# A nanobody against a DUF433 domain

The target is a DUF433 domain-containing protein from Planctomycetota. The surface the binder covers is mostly helical, with aliphatic side chains and several alanines, bordered by a short loop and a few charged residues. The binder is a nanobody with three variable loops, CDR1 to CDR3, and numbering runs sequentially along each chain.

Target sequence: MTERITSDPQVCGGEPCIKGTRIPIRIILSHIAAGKDCATIVKQLPRIQKKDIIACLEYAAYLATEKSVL

Starting nanobody: QVQLQESGGGLVQAGGSLRLSCKASGIISSNILMTWYRQAPGKERELVALIYKGFPPHTVDSVKGRFTISRDNVQNTVYLEMNNLKPEDTAVYYCNALDIRSRLSYWGQGTQVTVSS

A model of the two together, with the target as the first chain:
Amino acid sequence: MTERITSDPQVCGGEPCIKGTRIPIRIILSHIAAGKDCATIVKQLPRIQKKDIIACLEYAAYLATEKSVL
Amino acid sequence: QVQLQESGGGLVQAGGSLRLSCKASGIISSNILMTWYRQAPGKERELVALIYKGFPPHTVDSVKGRFTISRDNVQNTVYLEMNNLKPEDTAVYYCNALDIRSRLSYWGQGTQVTVSS
Repeated sequence: MTERITSDPQVCGGEPCIKGTRIPIRIILSHIAAGKDCATIVKQLPRIQKKDIIACLEYAAYLATEKSVL
Repeated sequence: QVQLQESGGGLVQAGGSLRLSCKASGIISSNILMTWYRQAPGKERELVALIYKGFPPHTVDSVKGRFTISRDNVQNTVYLEMNNLKPEDTAVYYCNALDIRSRLSYWGQGTQVTVSS
């Protein structure tokens, strides 16, 4: 749903990834769950912007409302 | 395990302000994403704002500059400060708690916000 996330079968097997990267949002969410803040994640994954991390949180929130496999 | 109670809704004139509260009780981990949603009659539920420990609060573009989300960790309460309200903000507002690790989510009952012109 967000413009910063893409699901392309040719990229990450169709897993949602940050657009322009091959980094799945699952990886970003695991960093968040480990307690890392925004600045730390950007430093460890320099291709990721702060807005990308916020988009991952938006995506997680939307999945919670869809009654899907989240 | 987590129970959410929204409050602060009501009837307000356009241009006015309201502050919604979402008090959380039960077992609350540090991995909880707190979110405000709203749903107007005949429309799909839409995200309004979210807050997560260690990250800047975020509001969607449609309410940016007018709504602010904040959290009081001592009271386990999340707030949505709504300013310059417009009739199109009329909706039932819900808070949601999502445990990012377990992916379990919990919903409040909702609080009605009505903005008259």

Every structure and outcome here comes from computation, not from laboratory measurement. Each trial makes substitutions in the nanobody and is compared with the baseline, the best design up to that point.

## The rim and the loop contacts

Should Ser105 to Asn be avoided? Not necessarily; it is predicted to be neutral. In CDR3, serine only grazes target Ala64, while the longer asparagine rests against it. The closer contact brings no clear benefit, and Ser105 stays.

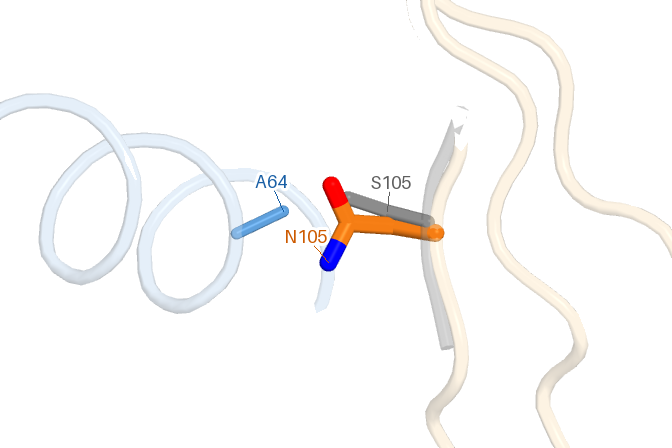
Ser105 to Asn beside target Ala64, with the old side chain gray, the new one orange and the target blue. In every panel, a dashed line is a polar contact in that particular model; some don't hold up in repeat predictions, and the text doesn't count them.

Does pairing Thr35 to Glu with Phe55 to Leu lose or gain affinity? It loses a great deal of predicted affinity, and the complex cannot be modelled with confidence. In the baseline, Thr35 lightly touches target Ala61, and Phe55 nestles among target Ile32, Asp37, Cys38, Ile41 and Ile53. A charge beside alanine or a smaller side chain in that largely hydrophobic patch could each be responsible.

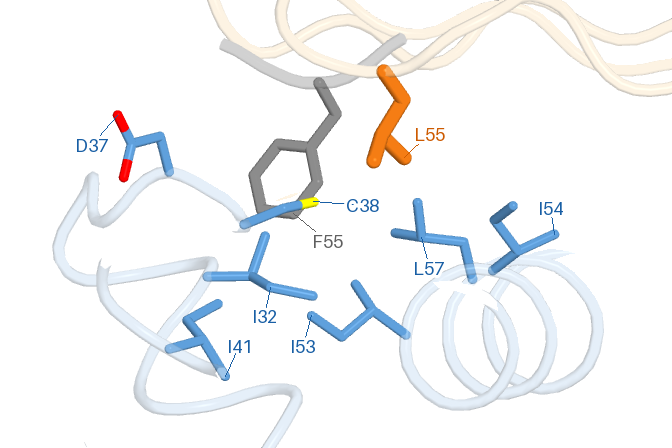
Phe55 to Leu, with target residues including Ile32, Cys38, Ile41 and Ile53.

Do Pro56 to Asp and Ile100 to Gly make a weaker binder? Yes, far weaker in the prediction, with no reliable placement on the target. Pro56 lies against target Lys50, and Ile100 against target Ala33. The pair removes nonpolar surface and may loosen both CDR2 and CDR3, so the baseline stands.

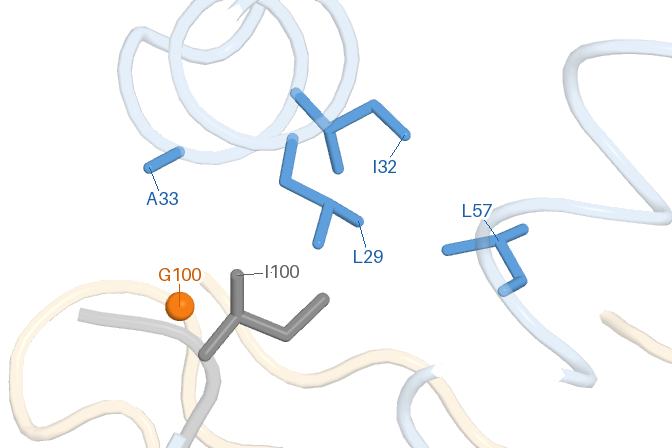
Ile100 to Gly, with target Leu29, Ile32, Ala33 and Leu57.

## CDR3 and the target's alanines

Should Leu98 to Gln with Ile100 to Met be avoided? No, the pair boosts predicted binding and becomes the baseline. Leucine packs against target Ala60 and Ala64, whereas glutamine hydrogen-bonds to the Ala60 backbone. Methionine trades isoleucine's packing on target Ala33 for light contact across Leu29, Ile32, Ala33, Leu57 and Ala60. The binder's Trp107 also reaches target Ala64. A flexible side chain may suit this spread-out surface, but the two substitutions are not separated here.

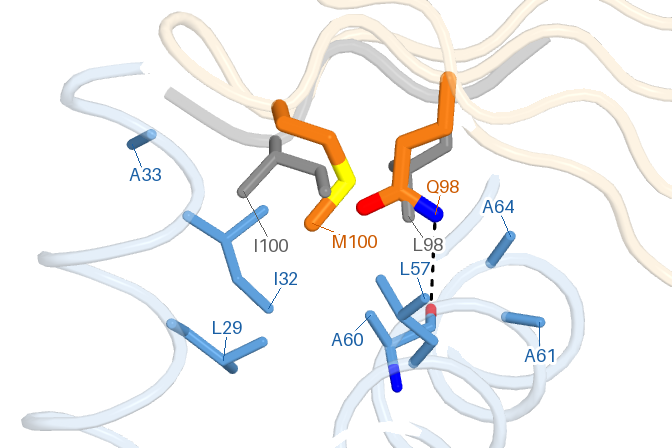
Leu98 to Gln and Ile100 to Met, with target residues including Ile32, Ala33, Ala60 and Ala64.

Does Ser105 to Val lose or gain affinity against the new baseline? Neither, according to the prediction. Valine sits more snugly on target Ala64 than serine does, but the binder's Trp107 loses its contact there. The two effects may cancel, and serine remains.

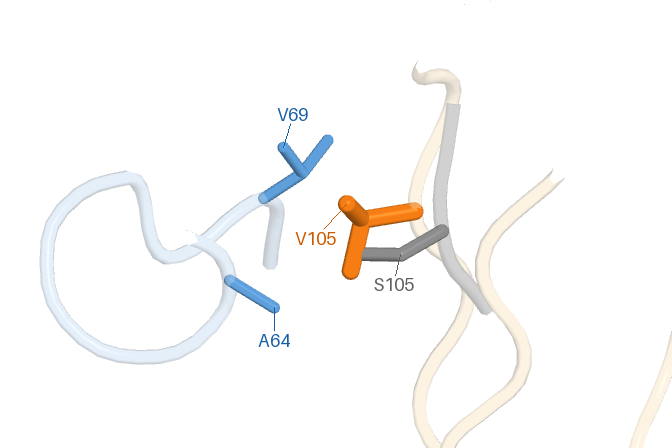
Ser105 to Val, with target Ala64 and Val69.

Do Gln98 to Leu and Met100 to Phe weaken the binder? Yes, predicted binding is weaker, and neither is kept. Leucine replaces the hydrogen bond to target Ala60 with packing, and phenylalanine presses on target Ile32, Ala33, Leu57 and Ala60, which methionine only brushes. However, the binder's Arg101 loses target Ala33 and its Trp107 loses target Ala64. The rigid ring may gain its contacts at its neighbours' expense.

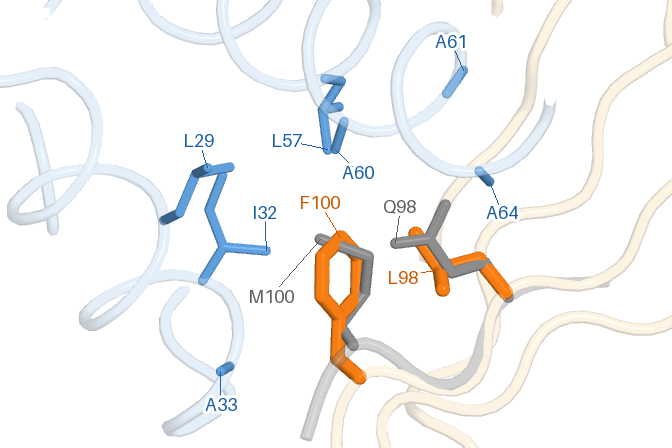
Gln98 to Leu and Met100 to Phe, with target residues including Ile32, Ala33, Leu57 and Ala60.

Should Pro57 to Thr with Arg103 to Leu be avoided? No, predicted binding improves, and both carry forward. Binder position 57 has no lasting target contact before or after, and position 103 merely shifts from grazing target Leu29 to grazing Ala60 and Leu63. Nearby, the binder's Phe55 gains packing on target Ile41 and its Pro56 on target Cys38. Removing a proline may let CDR2 settle, though the direct contacts do not explain the gain.

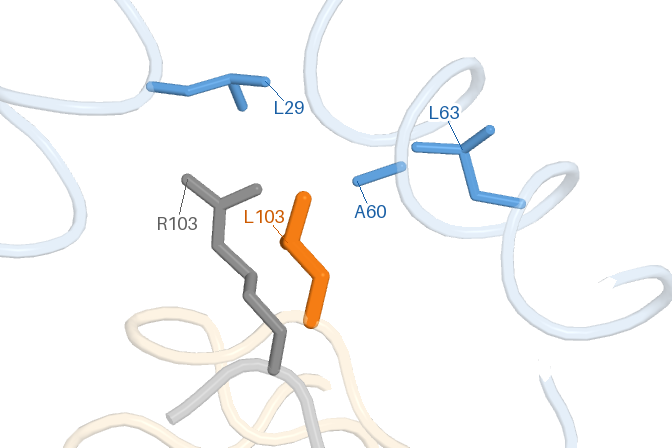
Arg103 to Leu, with target Leu29, Ala60 and Leu63.

## Beside target Ile32 and Ala64

What do Tyr52 to Ser and Ser105 to Glu do to affinity? Predicted affinity falls steeply, and no dependable pose emerges. Tyr52 covers target Ile32 and Leu57, which serine is probably too short and polar to do. Ser105 skims target Ala64, Lys67 and Val69, and the added charge there could also contribute. Both are discarded.

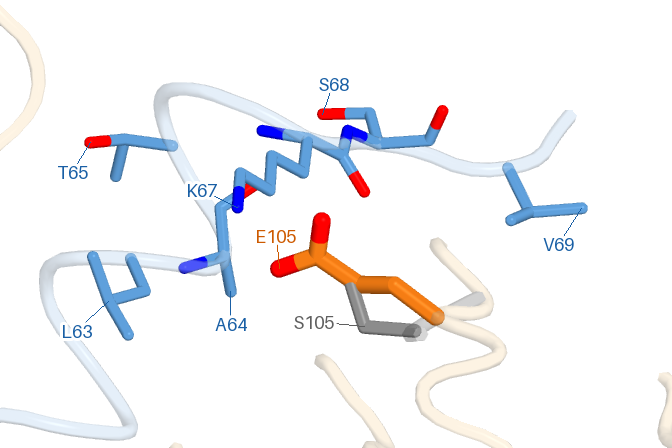
Ser105 to Glu laid onto the earlier design's pose, with target residues including Ala64, Lys67 and Val69.

Does Tyr52 to Met make a weaker binder? No, a stronger one in the prediction, and it becomes the baseline. Methionine keeps tyrosine's contact with target Ile32 but gives up Leu57. The binder's Leu33 now packs on that leucine, and its Asn31 hydrogen-bonds to the target Ile32 backbone. A slimmer hydrophobic side chain seems to leave room for CDR1 to approach.

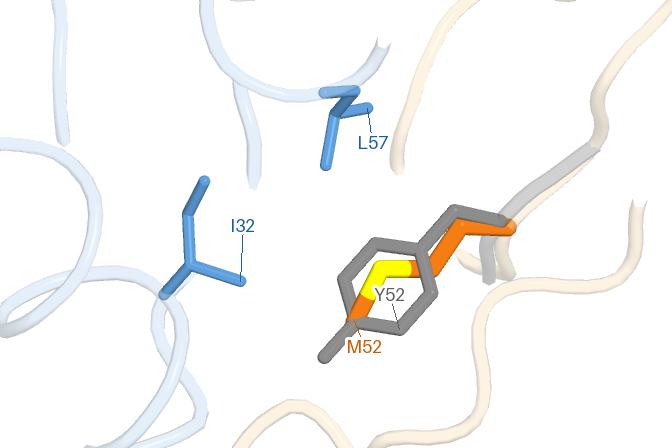
Tyr52 to Met, with target Ile32 and Leu57.

Should Ser105 to Asn be avoided on this baseline? Not necessarily; predicted binding is about the same. Asparagine again turns a light touch on target Ala64 into packing without an evident reward, so serine stays.

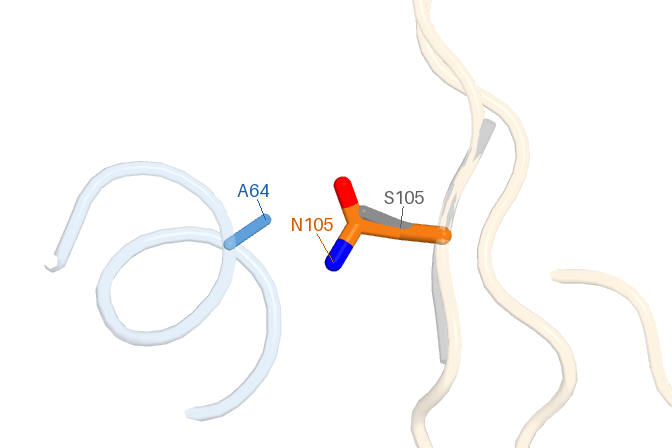
Ser105 to Asn, with target Ala64.

## Around target Leu57 and Cys38

Is affinity lost or gained with Leu50 to Trp and Met100 to Ile? Much is lost in the prediction, and the baseline holds. Position 50 moves from target Leu57 and Glu58 to Ile54 and Leu57, while Ile100 adds target Ala33 to methionine's Ile32 contact. The binder's Asn31, Leu33 and Met52 gain packing too. Yet its Asn31 and Gly54 lose hydrogen bonds to the backbones of target Ile32 and Cys38, and its Tyr37 stops packing on target Ala61. The bulky tryptophan may shift the whole fit, although it is not tested alone.

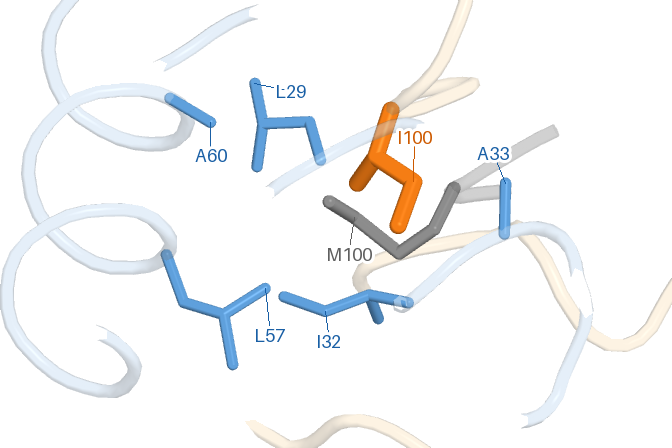
Met100 to Ile, with target residues including Ile32, Ala33 and Leu57.

Do Leu33 to Gly and Leu50 to Ser weaken the binder? Yes, severely in the prediction, leaving its position uncertain. Both leucines lie on target Leu57, and Leu50 also meets target Glu58. Removing them probably uncovers the hydrophobic middle of the interface, so both leucines stay.

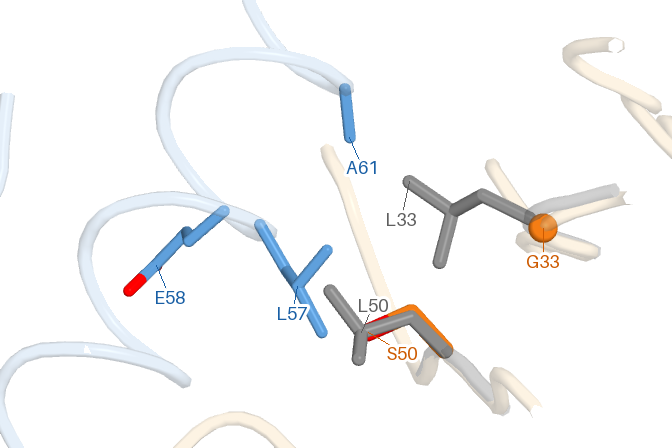
Leu33 to Gly and Leu50 to Ser laid onto the earlier design's pose, with target Leu57, Glu58 and Ala61.

Should His58 to Asn with Met100 to Thr be avoided? Yes, predicted binding drops. Asparagine keeps histidine's packing on target Ile54 and adds a hydrogen bond to target Glu58. Threonine still meets target Ile32, but the binder's Asn31 loses its bond to that residue's backbone. The new, probably exposed bond may not repay this loss and the shorter side chain at 100.

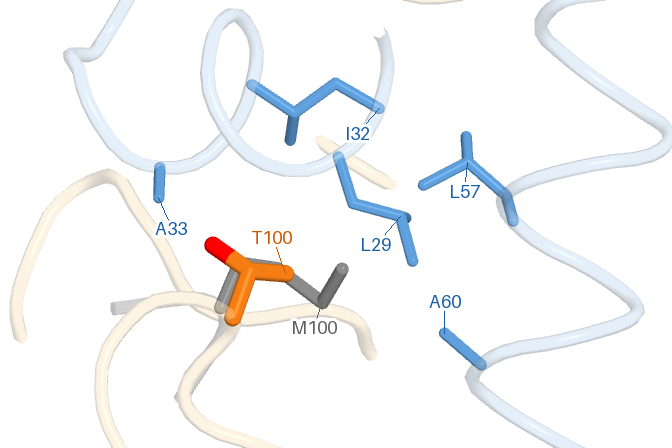
Met100 to Thr, with target residues including Leu29, Ile32 and Ala33.

Do Gly54 to Pro and Pro56 to Leu cost or add affinity? They cost a great deal of predicted affinity, and no trustworthy complex is found. Gly54 makes a backbone-to-backbone hydrogen bond with target Cys38, while Pro56 rests on target Cys38 and Ile54. Proline lacks a backbone NH and cannot adopt many of glycine's conformations, so the pair plausibly distorts this CDR2 turn. Neither is kept.

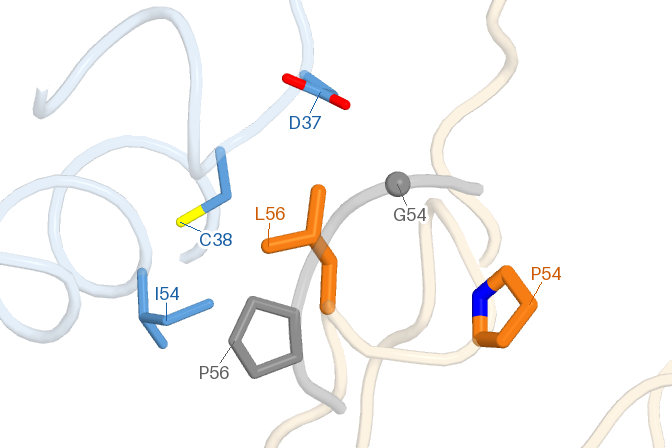
Gly54 to Pro and Pro56 to Leu laid onto the earlier design's pose, with target Asp37, Cys38 and Ile54.

## Along the helix from target Leu57 to Ala64

Do Gln98 to Leu and Leu103 to Arg make a weaker binder? No, predicted binding is essentially unchanged, and the baseline stays. Leucine exchanges glutamine's hydrogen bond to target Ala60 for added packing on Ala64. Position 103 has no persistent contact either way. The bond therefore looks dispensable, which hints that position 100 matters more in the earlier trials pairing it with 98.

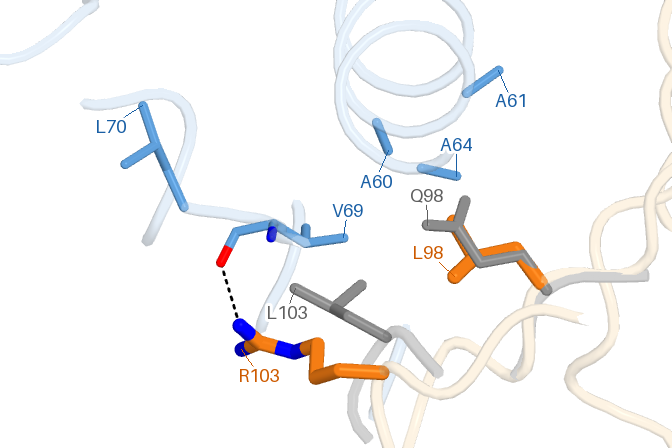
Gln98 to Leu and Leu103 to Arg, with target residues including Ala60, Ala61 and Ala64.

Should Leu103 to Arg alone be avoided? Not necessarily; it is modelled as neutral, and leucine is retained. Arginine brushes target Leu29, Ala60 and Leu63 where leucine holds no steady contact, and the binder's His58 gains a hydrogen bond to target Glu58. This indifference suggests that Thr57 may account for the earlier paired gain, though the baseline has since changed.

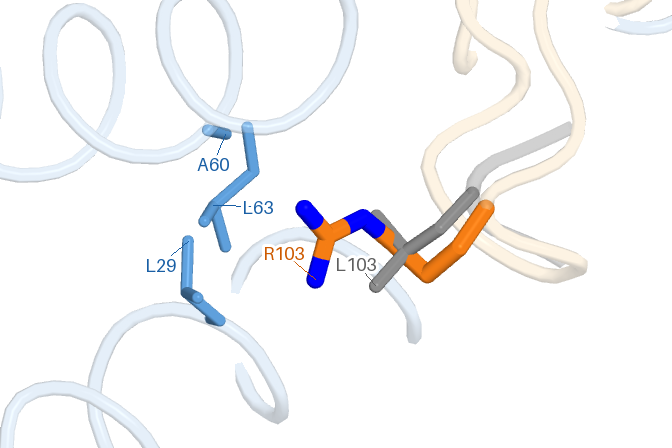
Leu103 to Arg, with target Leu29, Ala60 and Leu63.

Do Leu33 to Val and Leu50 to Ala lose or gain affinity? They lose heavily in the prediction, with no convincing pose, and are discarded. Both replacements are nonpolar, but they are shorter than the leucines that cover target Leu57. Reach appears to matter as well as hydrophobicity.

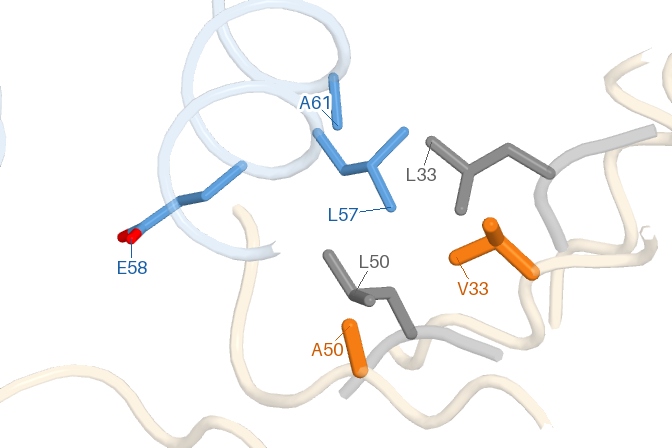
Leu33 to Val and Leu50 to Ala, with target Leu57, Glu58 and Ala61.

## The whole interface

The best design carries Tyr52 to Met, Pro57 to Thr, Leu98 to Gln, Ile100 to Met and Arg103 to Leu. It is predicted to bind far better than the starting nanobody, with a confidently modelled interface.

Final nanobody: QVQLQESGGGLVQAGGSLRLSCKASGIISSNILMTWYRQAPGKERELVALIMKGFPTHTVDSVKGRFTISRDNVQNTVYLEMNNLKPEDTAVYYCNAQDMRSLLSYWGQGTQVTVSS

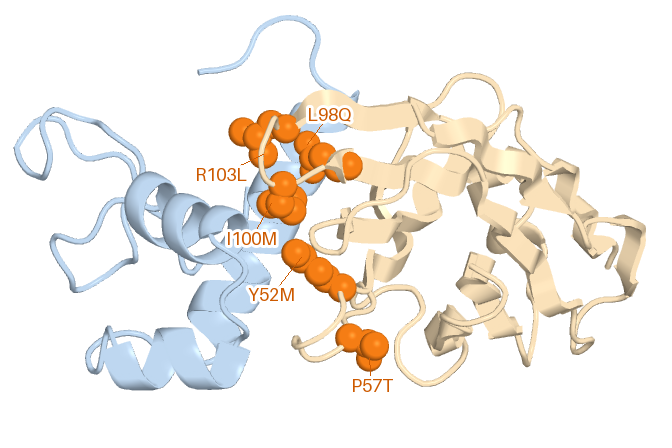
The final complex, with the target pale blue, the binder pale orange and side chains that differ from the start as orange spheres.

The predictions favor hydrophobic side chains of fitting size around target Ile32 and Leu57: leucines at binder positions 33 and 50, flexible methionines at 52 and 100, and Phe55 reaching toward target Ile41 and Ile53. Of these, only Met52 is tested alone.

They also favor keeping hydrogen bonds to the target's backbone, from binder Asn31 to Ile32 and Ala33, Gly54 to Cys38, and Tyr37 to Ala61. Binder Pro56 and His58 cover target Ile54, while framework Leu47 and Trp107 rest on target Glu58 and on Ala64 and Thr65, respectively. Position 98 appears to accept glutamine or leucine, 103 leucine or arginine, and 105 small uncharged residues.

The predictions disfavor designs that shrink the central leucines, put serine at 52, place aromatic bulk at 50 or 100, or disturb the Gly54 to Pro56 turn, though each warning rests on paired substitutions. Extra packing is best avoided when it costs the backbone hydrogen bonds.